Antibody substitutions at a charged surface of an HNH endonuclease

A surface that mixes acidic, basic and hydrophobic side chains poses a chemical problem: a binder must pay for stripping water from each charge it covers, and a group that attracts one residue may repel its neighbour. The site studied here was such a surface, formed by helices and loops of an HNH endonuclease family protein from Gammaproteobacteria. Every structure and binding outcome below came from computation rather than experiment.

Target sequence: MNTRHELLMKQSTSAIDTAGNQCAVYRGRWLDPYTGKTFYEARQVDIDHLVPLRWAWDRGADQWSKAKRVQFANDEVNLFAVQASVNRQKGASGALEWLPPSKSFHCQYVARFTRVVKSYGLVLSDYEQQKFRELEEQKCRG

Starting antibody Fv: VH: QVQLQESGPGLVKPSQTLSLTCSFSGFSLTAEDSEVGWIRQPSGKGLEWLAYIDWLDYKYYNPSLKSRLTISKDTSKNQVSLKITSVTAADTAVYFCARALLGRFDYWGQGTLVTVSS VL: DIQMTQSTSSLSASVGDRVTITCRASQRISNFLAWYQQKPGKAVKLLIYYTKRLQSGVPSRFSGSGSGTDYTLTISSLQQEDFATYFCQQHYKGPLTFGQGTKLEIK

In silico complex, binder last:
């Protein structure tokens, strides 16, 4: 599992400042798509799992090998550096329960969420499948 | 606080149409992920799901009863209605409405007894 | 249709007992399993969904477990208010289906 600092290093769009013998990222540049804001201090952001680990656990991840769970937890397609307070509001919610504050990101958020669900073979009920179809149509119209 | 209450005729004659109304408060069918459904329980028996309707007016019916069921909503009154046509004694039951969420029912009314008898 | 079977129709127990109620699905339901409590004259309560997720406001003495086709509800230390009928329900595929219920009675 990648550490928070390793992921912040990978996702910064600028040169980073580190501390503690380069073990802790202190500054960088992170565009948060959930809010549309850019952050420059590592303490302002968290690494969010787009599809949360607990959400996935309920839908088949409980049956995965340890190696597959580690792969899911570290897969960059499922990871964003986002405003820490917004990440706390999201918690373990999926896209049917929570959407990011930036309405212009809603279509991409839902589409990426469903792509990760499909690519990892997470199980959806008939009702969830229908609701994801409706949500994607609603948010990605045009 | 979420509350739901059923109202119905109490007694219905065979072959008639049974009409039920669910009145609710503490939520609205205009909010995303809001749904209301109907479940019934014949005396001494289990629960049978009938239908639900969501905030986008999508309607979901139990296939075994679909030809006899009609669900509708009046969002301005916070009401959901269910009609069951051509009733028989087998339709005698306590009828519940409940708020649905992704196939589960988190808040229920107390139920209303409907008896089908000549 | 997915049939839900609760093999025990009634169960006697005393306050303080640990109680387990079982439910079996006719096919795999991938942990999409809910538990409900029904008391006469009271609204039905959702206790658990997704097999293990406790509904808000439900005491922690209630827990759920299981996988595949076999699921259980456990009450770790039975209280006076827990005497009721308990139903399982699959929320995996339409039509939504319930078990027949298990009535928990005072011994």
């Amino acid at each position: 599992m990648n550490t928070r600092h390793e992921l912040l290093m990978k996702q910064s769009t600028s040169a980073i400042d580190t501390a503690g013998n380069q073990c802790a990222v202190y500054r960088g540049r992170w565009l948060d798509p959930y809010t549309g804001k850019t952050f420059y201090e590592a303490r302002q952001v968290d690494i969010d799992h787009l599809v949360p680990l607990r959400w996935a656990w309920d839908r088949g991840a409980d049956q995965w090998s340890k190696a597959k769970r580690v792969q899911f937890a570290n897969d960059e397609v499922n990871l964003f550096a986002v405003q820490a307070s917004v990440n706390r509001q999201k918690g373990a919610s999926g896209a049917l329960e929570w959407l990011p504050p930036s309405k212009s990101f809603h279509c991409q958020y839902v589409a990426r969420f469903t792509r990760v669900v499909k690519s990892y073979g997470l199980v959806l009920s008939d009702y969830e499948q229908q609701k994801f179809r409706e949500l994607e149509e609603q948010k990605c119209r045009g | 606080q979420v509350q739901l209450q059923e109202s119905g005729p109490g007694l219905v004659k065979p072959s008639q149409t049974l009409s039920l109304t669910c009145s609710f408060s503490g939520f609205s069918l205009t909010a995303e992920d809001s749904e209301v459904g109907w479940i019934r329980q014949p005396s001494g028996k289990g629960l049978e799901w009938l239908a639900y309707i969501d905030w986008l007016d999508y309607k979901y019916y139990n296939p075994s009863l679909k030809s006899r069921l009609t669900i509708s909503k009046d969002t301005s009154k916070n009401q959901v209605s269910l009609k069951i046509t051509s009733v028989t004694a087998a339709d005698t039951a306590v009828y519940f409405c409940a708020r649905a969420l992704l196939g589960r029912f988190d808040y229920w009314g107390q139920g209303t007894l409907v008896t089908v008898s000549s | 249709d997915i049939q839900m079977t609760q093999s025990t129709s009634s169960l006697s127990a005393s306050v303080g007992d640990r109680v387990t109620i079982t439910c079996r699905a006719s096919q795999r339901i991938s942990n999409f399993l809910a538990w409900y409590q029904q008391k006469p004259g009271k609204a039905v309560k959702l206790l658990i969904y997704y097999t293990k997720r406790l509904q808000s406001g439900v005491p922690s003495r209630f827990s759920g477990s299981g996988s595949g086709t076999d699921y259980t509800l456990t009450i770790s230390s039975l209280q006076q208010e827990d005497f009721a009928t308990y139903f399982c329900q699959q929320h995996y595929k339409g039509p939504l289906t319930f078990g027949q219920g298990t009535k928990l009675e005072i011994k």

Binder residues are marked heavy or light and numbered sequentially along each chain. Each mutant was made from, and compared with, the best design up to that point, called the reference.

1. In the computational screen, heavy Glu32Ile was predicted to strengthen binding. The glutamate, in CDR-H1, had formed a salt bridge with target Lys139. Isoleucine gave this up and lay against the target loop of Leu96, Glu97, Trp98 and Leu99. Heavy Asp33, Trp55 and Tyr60 also gained contacts with target Glu97, Leu135 and Tyr127, respectively, while light Gly94 lost a backbone hydrogen bond to that tyrosine. Covering a largely hydrophobic loop was probably worth more than an ion pair competing with water. This mutant became the reference.

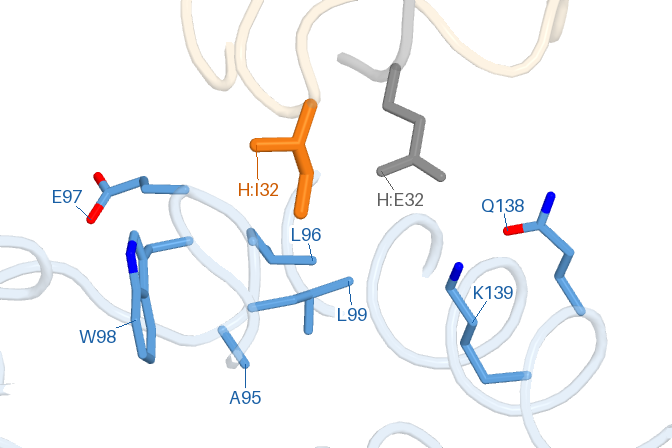
Heavy Glu32Ile, with the old side chain in gray, the new one in orange, and target residues including Leu96, Trp98, Leu99 and Lys139 in blue. In every panel, a dashed line is a polar contact in that particular model; the text goes by what most predictions agree on, which may be fewer bonds.

2. For light Lys52His, the predicted consequence for complex formation was little or no difference. The CDR-L2 lysine had paired with target Asp62, whereas histidine, shorter and mostly uncharged, found no lasting partner. Heavy Ile32 also lost contact with target Glu97. The salt bridge apparently contributed little on balance, as is common for ion pairs exposed to solvent. The reference was kept.

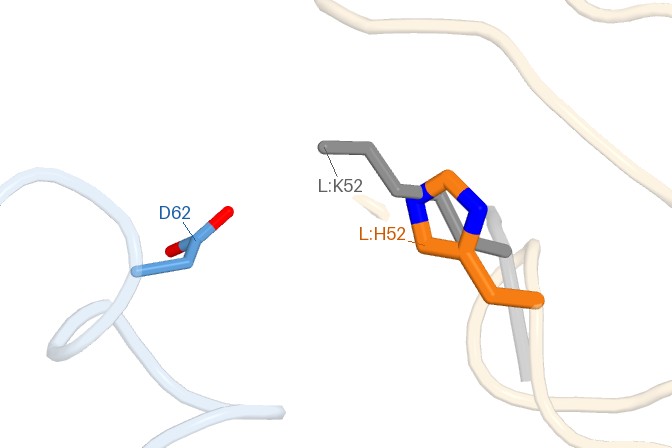
Light Lys52His beside target Asp62.

3. The light Tyr92Phe mutant was modelled to engage the target about as strongly as the reference did. In CDR-L3, either ring rested on target Ser125, and phenylalanine also reached target Val123. The hydrogen bond to target Asp126 joined backbone to backbone and survived the change of side chain. The tyrosine hydroxyl therefore seemed dispensable, but the substitution was not carried forward.

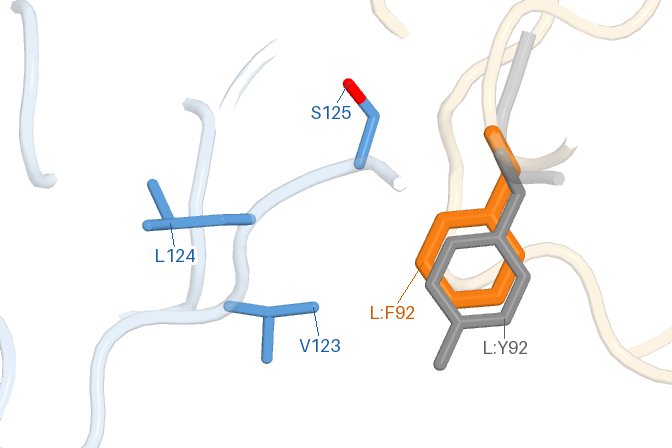
Light Tyr92Phe with target Val123, Leu124 and Ser125.

4. The heavy Tyr52Arg/light Tyr50Leu mutant showed essentially unchanged predicted binding. In CDR-H2, arginine preserved the contact with target Tyr127 but brought a positive charge near target Lys131. In CDR-L2, leucine still touched target Asp58, but lost the packing against target Arg59 and the hydrogen bonds to target Arg59 and Glu128. Light Phe32 and Arg53 gained packing against target Glu128 and Asp58, respectively, while heavy Ile32 lost target Leu96, Glu97 and Trp98. Gains and losses may have cancelled, although the pair alone could not show what each substitution did. The reference stood.

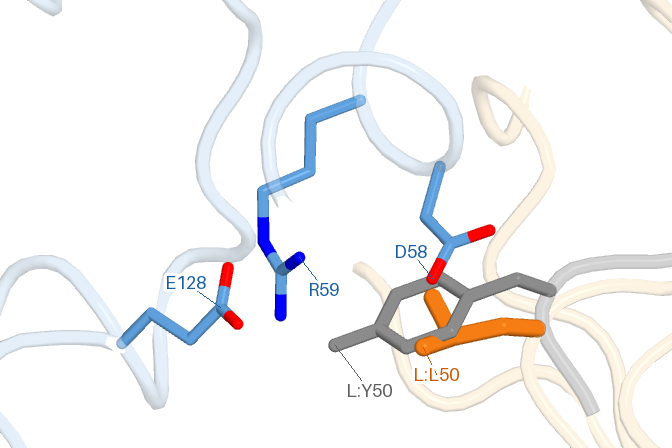
Light Tyr50Leu with target Asp58, Arg59 and Glu128.

5. Heavy Leu56Tyr was expected to weaken the complex. Both side chains at this CDR-H2 position lay against target Gln138. Elsewhere, heavy Ile32 exchanged target Trp98 for Leu135, and heavy Tyr60 gained contact with target Lys131. The larger ring may have disturbed neighbouring packing, but these contacts did not clearly explain the loss. Leucine was retained.

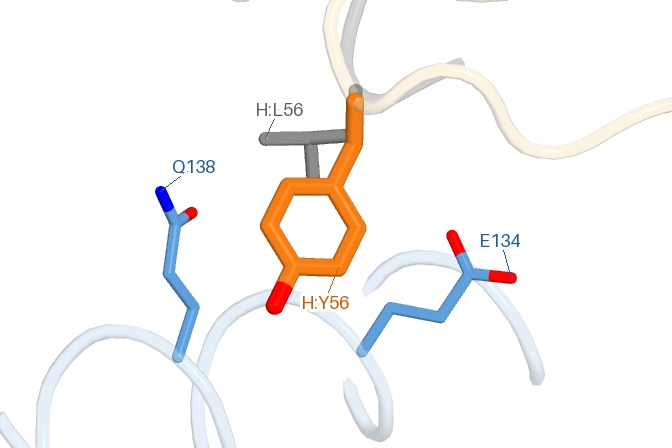
Heavy Leu56Tyr with target Glu134 and Gln138.

6. Summed up briefly, the prediction for heavy Leu102Tyr was far worse. The CDR-H3 leucine had nestled against target Leu96 and Glu128, between a loop and a helix. With tyrosine, the antibody could not be placed reliably on the target, so no new contacts could be assigned. One plausible reading was that the space suited a compact nonpolar group and could not accept a long, rigid ring with a polar tip. The reference was unchanged.

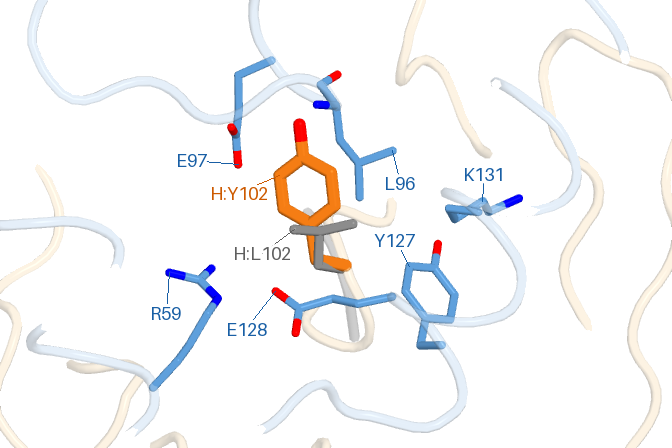
Heavy Leu102Tyr among target Arg59, Leu96, Glu97, Tyr127, Glu128 and Lys131.

7. In the screen, heavy Ile32Val was predicted to weaken binding. Isoleucine had spanned target Leu96 through Leu99, but valine reached only target Glu97. Both side chains are hydrophobic and branched at the beta carbon, so the extra carbon of isoleucine probably supplied the reach needed to meet the loop's nonpolar residues. Isoleucine stayed.

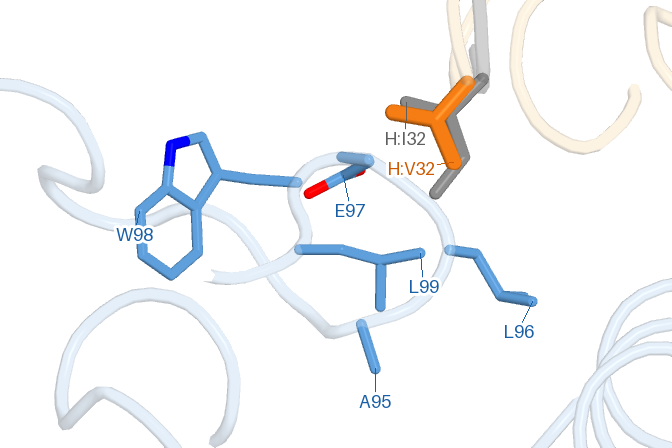
Heavy Ile32Val beside the target loop from Ala95 to Leu99.

8. For heavy Leu102Lys, the computed consequence for complex formation was a large loss. Where leucine had fitted against target Leu96 and Glu128, lysine yielded no trustworthy bound arrangement. Nearby acidic residues might have offered a partner, but burying a charge is costly, and target Arg59 and Lys131 were also close. Together with the tyrosine mutant, this suggested a need for both modest size and nonpolar character. Leucine again remained.

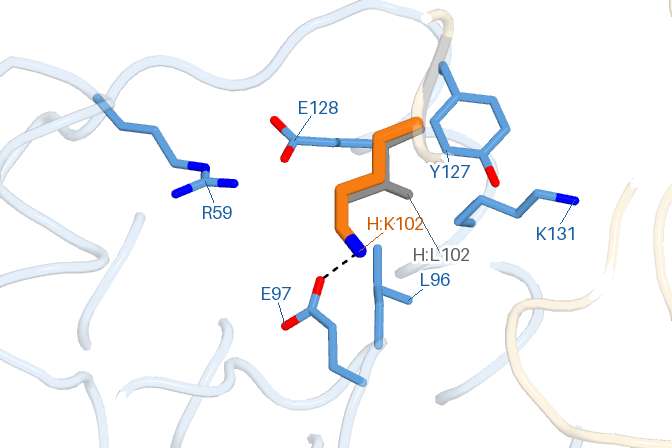
Heavy Leu102Lys among target Arg59, Leu96, Glu97, Tyr127, Glu128 and Lys131.

9. The heavy Asp33Gly/Tyr58Asp mutant was predicted to engage the target more strongly than the reference did. In CDR-H1, aspartate had leaned on target Glu97, and glycine only grazed target Leu96. In CDR-H2, tyrosine's packing against target Glu134 gave way to a salt bridge from the new aspartate to target Lys131, although the like charge of that glutamate remained close. Heavy Ile32 gained target Leu135, heavy Trp55 shifted from target Leu135 to Lys131, and heavy Tyr60 moved its hydrogen bond from target Glu134 to Gln130. Removing an acid beside target Glu97 and adding one beside target Lys131 could each have helped, but neither substitution was tested alone. Both entered the reference.

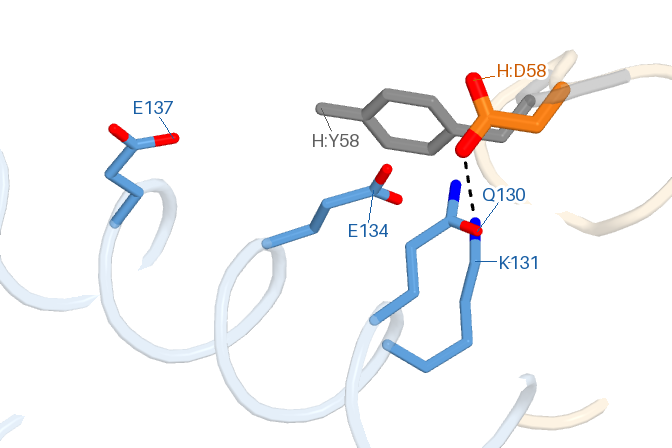
Heavy Tyr58Asp with target Gln130, Lys131, Glu134 and Glu137.

10. The light Asn31Asp mutant showed greatly reduced predicted binding. Neither residue at this CDR-L1 position made a persistent contact with the target, so direct contacts did not explain the result. Because the substitution added negative charge with little change in shape, repulsion from nearby target Asp62 was one possibility, and an altered loop conformation was another. Asparagine was kept.

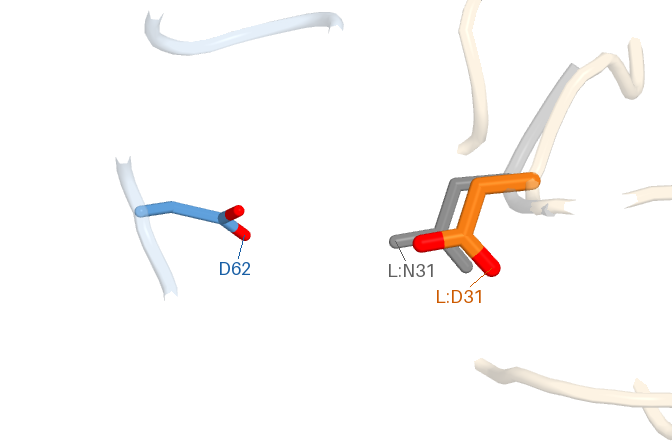
Light Asn31Asp with target Asp62.

11. Light Tyr50Asn was expected to leave the complex about as stable as before. Tyrosine had covered target Asp58 and Arg59 and hydrogen-bonded to target Arg59 and Glu128. The smaller amide kept only target Asp58, now with a hydrogen bond, while heavy Trp55 gained contact with target Leu96. As the earlier leucine had hinted, the ring seemed replaceable despite its many contacts. The reference did not change.

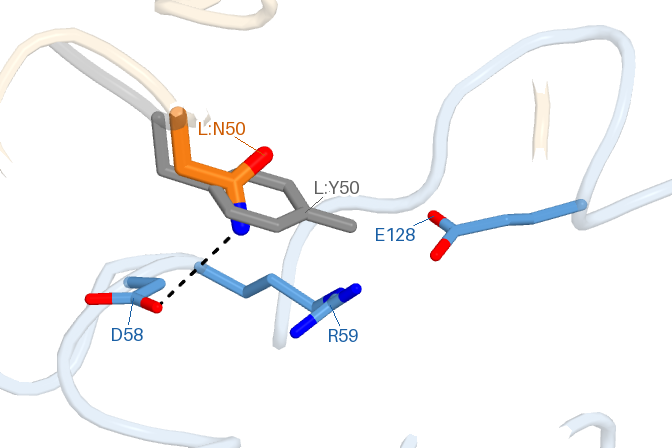
Light Tyr50Asn with target Asp58, Arg59 and Glu128.

12. In a word, the prediction for heavy Ile32Asn/Leu56Lys was worse. Isoleucine had touched target Leu96 through Leu99 as well as Leu135, and asparagine held none of them. Lysine formed a salt bridge with target Glu134, where leucine had merely brushed target Glu134 and Gln138. Light Gly94 regained its backbone hydrogen bond to target Tyr127, and heavy Trp55 lost target Lys131. Lost hydrophobic packing probably outweighed the new ion pair, consistent with the other residues tried at heavy position 32, though the two effects were not separated. Neither substitution was kept.

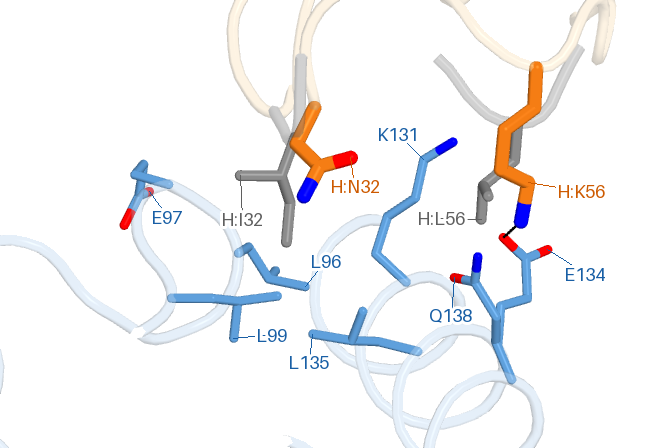
Heavy Ile32Asn/Leu56Lys with target residues including Leu96, Leu99, Glu134 and Leu135.

13. In the screen, heavy Tyr52Asn was predicted to leave binding about the same. The ring's packing against target Tyr127 was replaced by a hydrogen bond to that residue, and heavy Tyr60 lost its bond to target Gln130. A tyrosine offers both an aromatic face and a hydroxyl, which may explain why target Tyr127 accepted such different partners. The reference was retained.

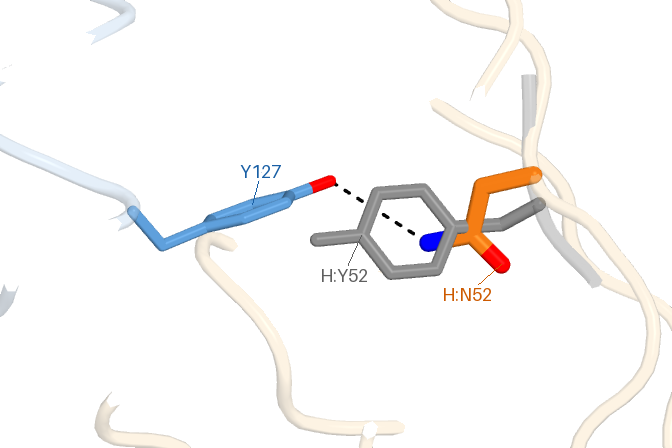
Heavy Tyr52Asn beside target Tyr127.

14. For light His91Tyr, the predicted consequence for complex formation was a gain. Both residues made only glancing contact with target Ser125, but light Gly94, in the same CDR-L3 loop, gained a backbone hydrogen bond to target Asp126. The side chain's own contacts did not account for the improvement; the larger ring may have acted indirectly by positioning the loop. This mutant became the reference.

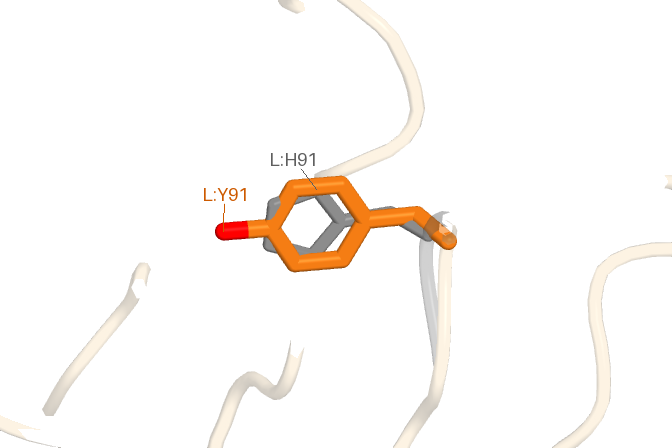
Light His91Tyr, with no target residue near enough to be drawn.

The best design overall combined heavy Glu32Ile/Asp33Gly/Tyr58Asp with light His91Tyr. It was predicted to bind far better than the starting antibody, and its interface was modelled with confidence.

Final sequence: VH: QVQLQESGPGLVKPSQTLSLTCSFSGFSLTAIGSEVGWIRQPSGKGLEWLAYIDWLDDKYYNPSLKSRLTISKDTSKNQVSLKITSVTAADTAVYFCARALLGRFDYWGQGTLVTVSS VL: DIQMTQSTSSLSASVGDRVTITCRASQRISNFLAWYQQKPGKAVKLLIYYTKRLQSGVPSRFSGSGSGTDYTLTISSLQQEDFATYFCQQYYKGPLTFGQGTKLEIK

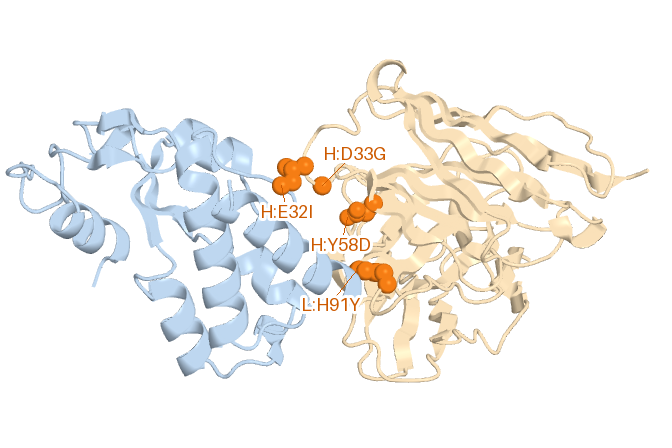
The whole final complex, with the target in pale blue, the binder in pale orange, and side chains that differ from the start as orange spheres.

For this target, the predictions favored aliphatic side chains of particular sizes around target Leu96: isoleucine at heavy 32 and leucine at heavy 102. They also favored glycine at heavy 33 together with aspartate at heavy 58. In the final model, that glycine made a backbone hydrogen bond with target Leu96, while heavy Asp54 and Asp58 both paired with target Lys131. Tyrosine was preferred to histidine at light 91, in a loop whose backbone held target Asp126 through light Tyr92 and Gly94. The side chains at heavy 52 and light 50, 52 and 92 tolerated the replacements tried. The predictions argued against a shorter or polar residue at heavy 32, tyrosine at heavy 56 and, most strongly, tyrosine or lysine at heavy 102 and aspartate at light 31.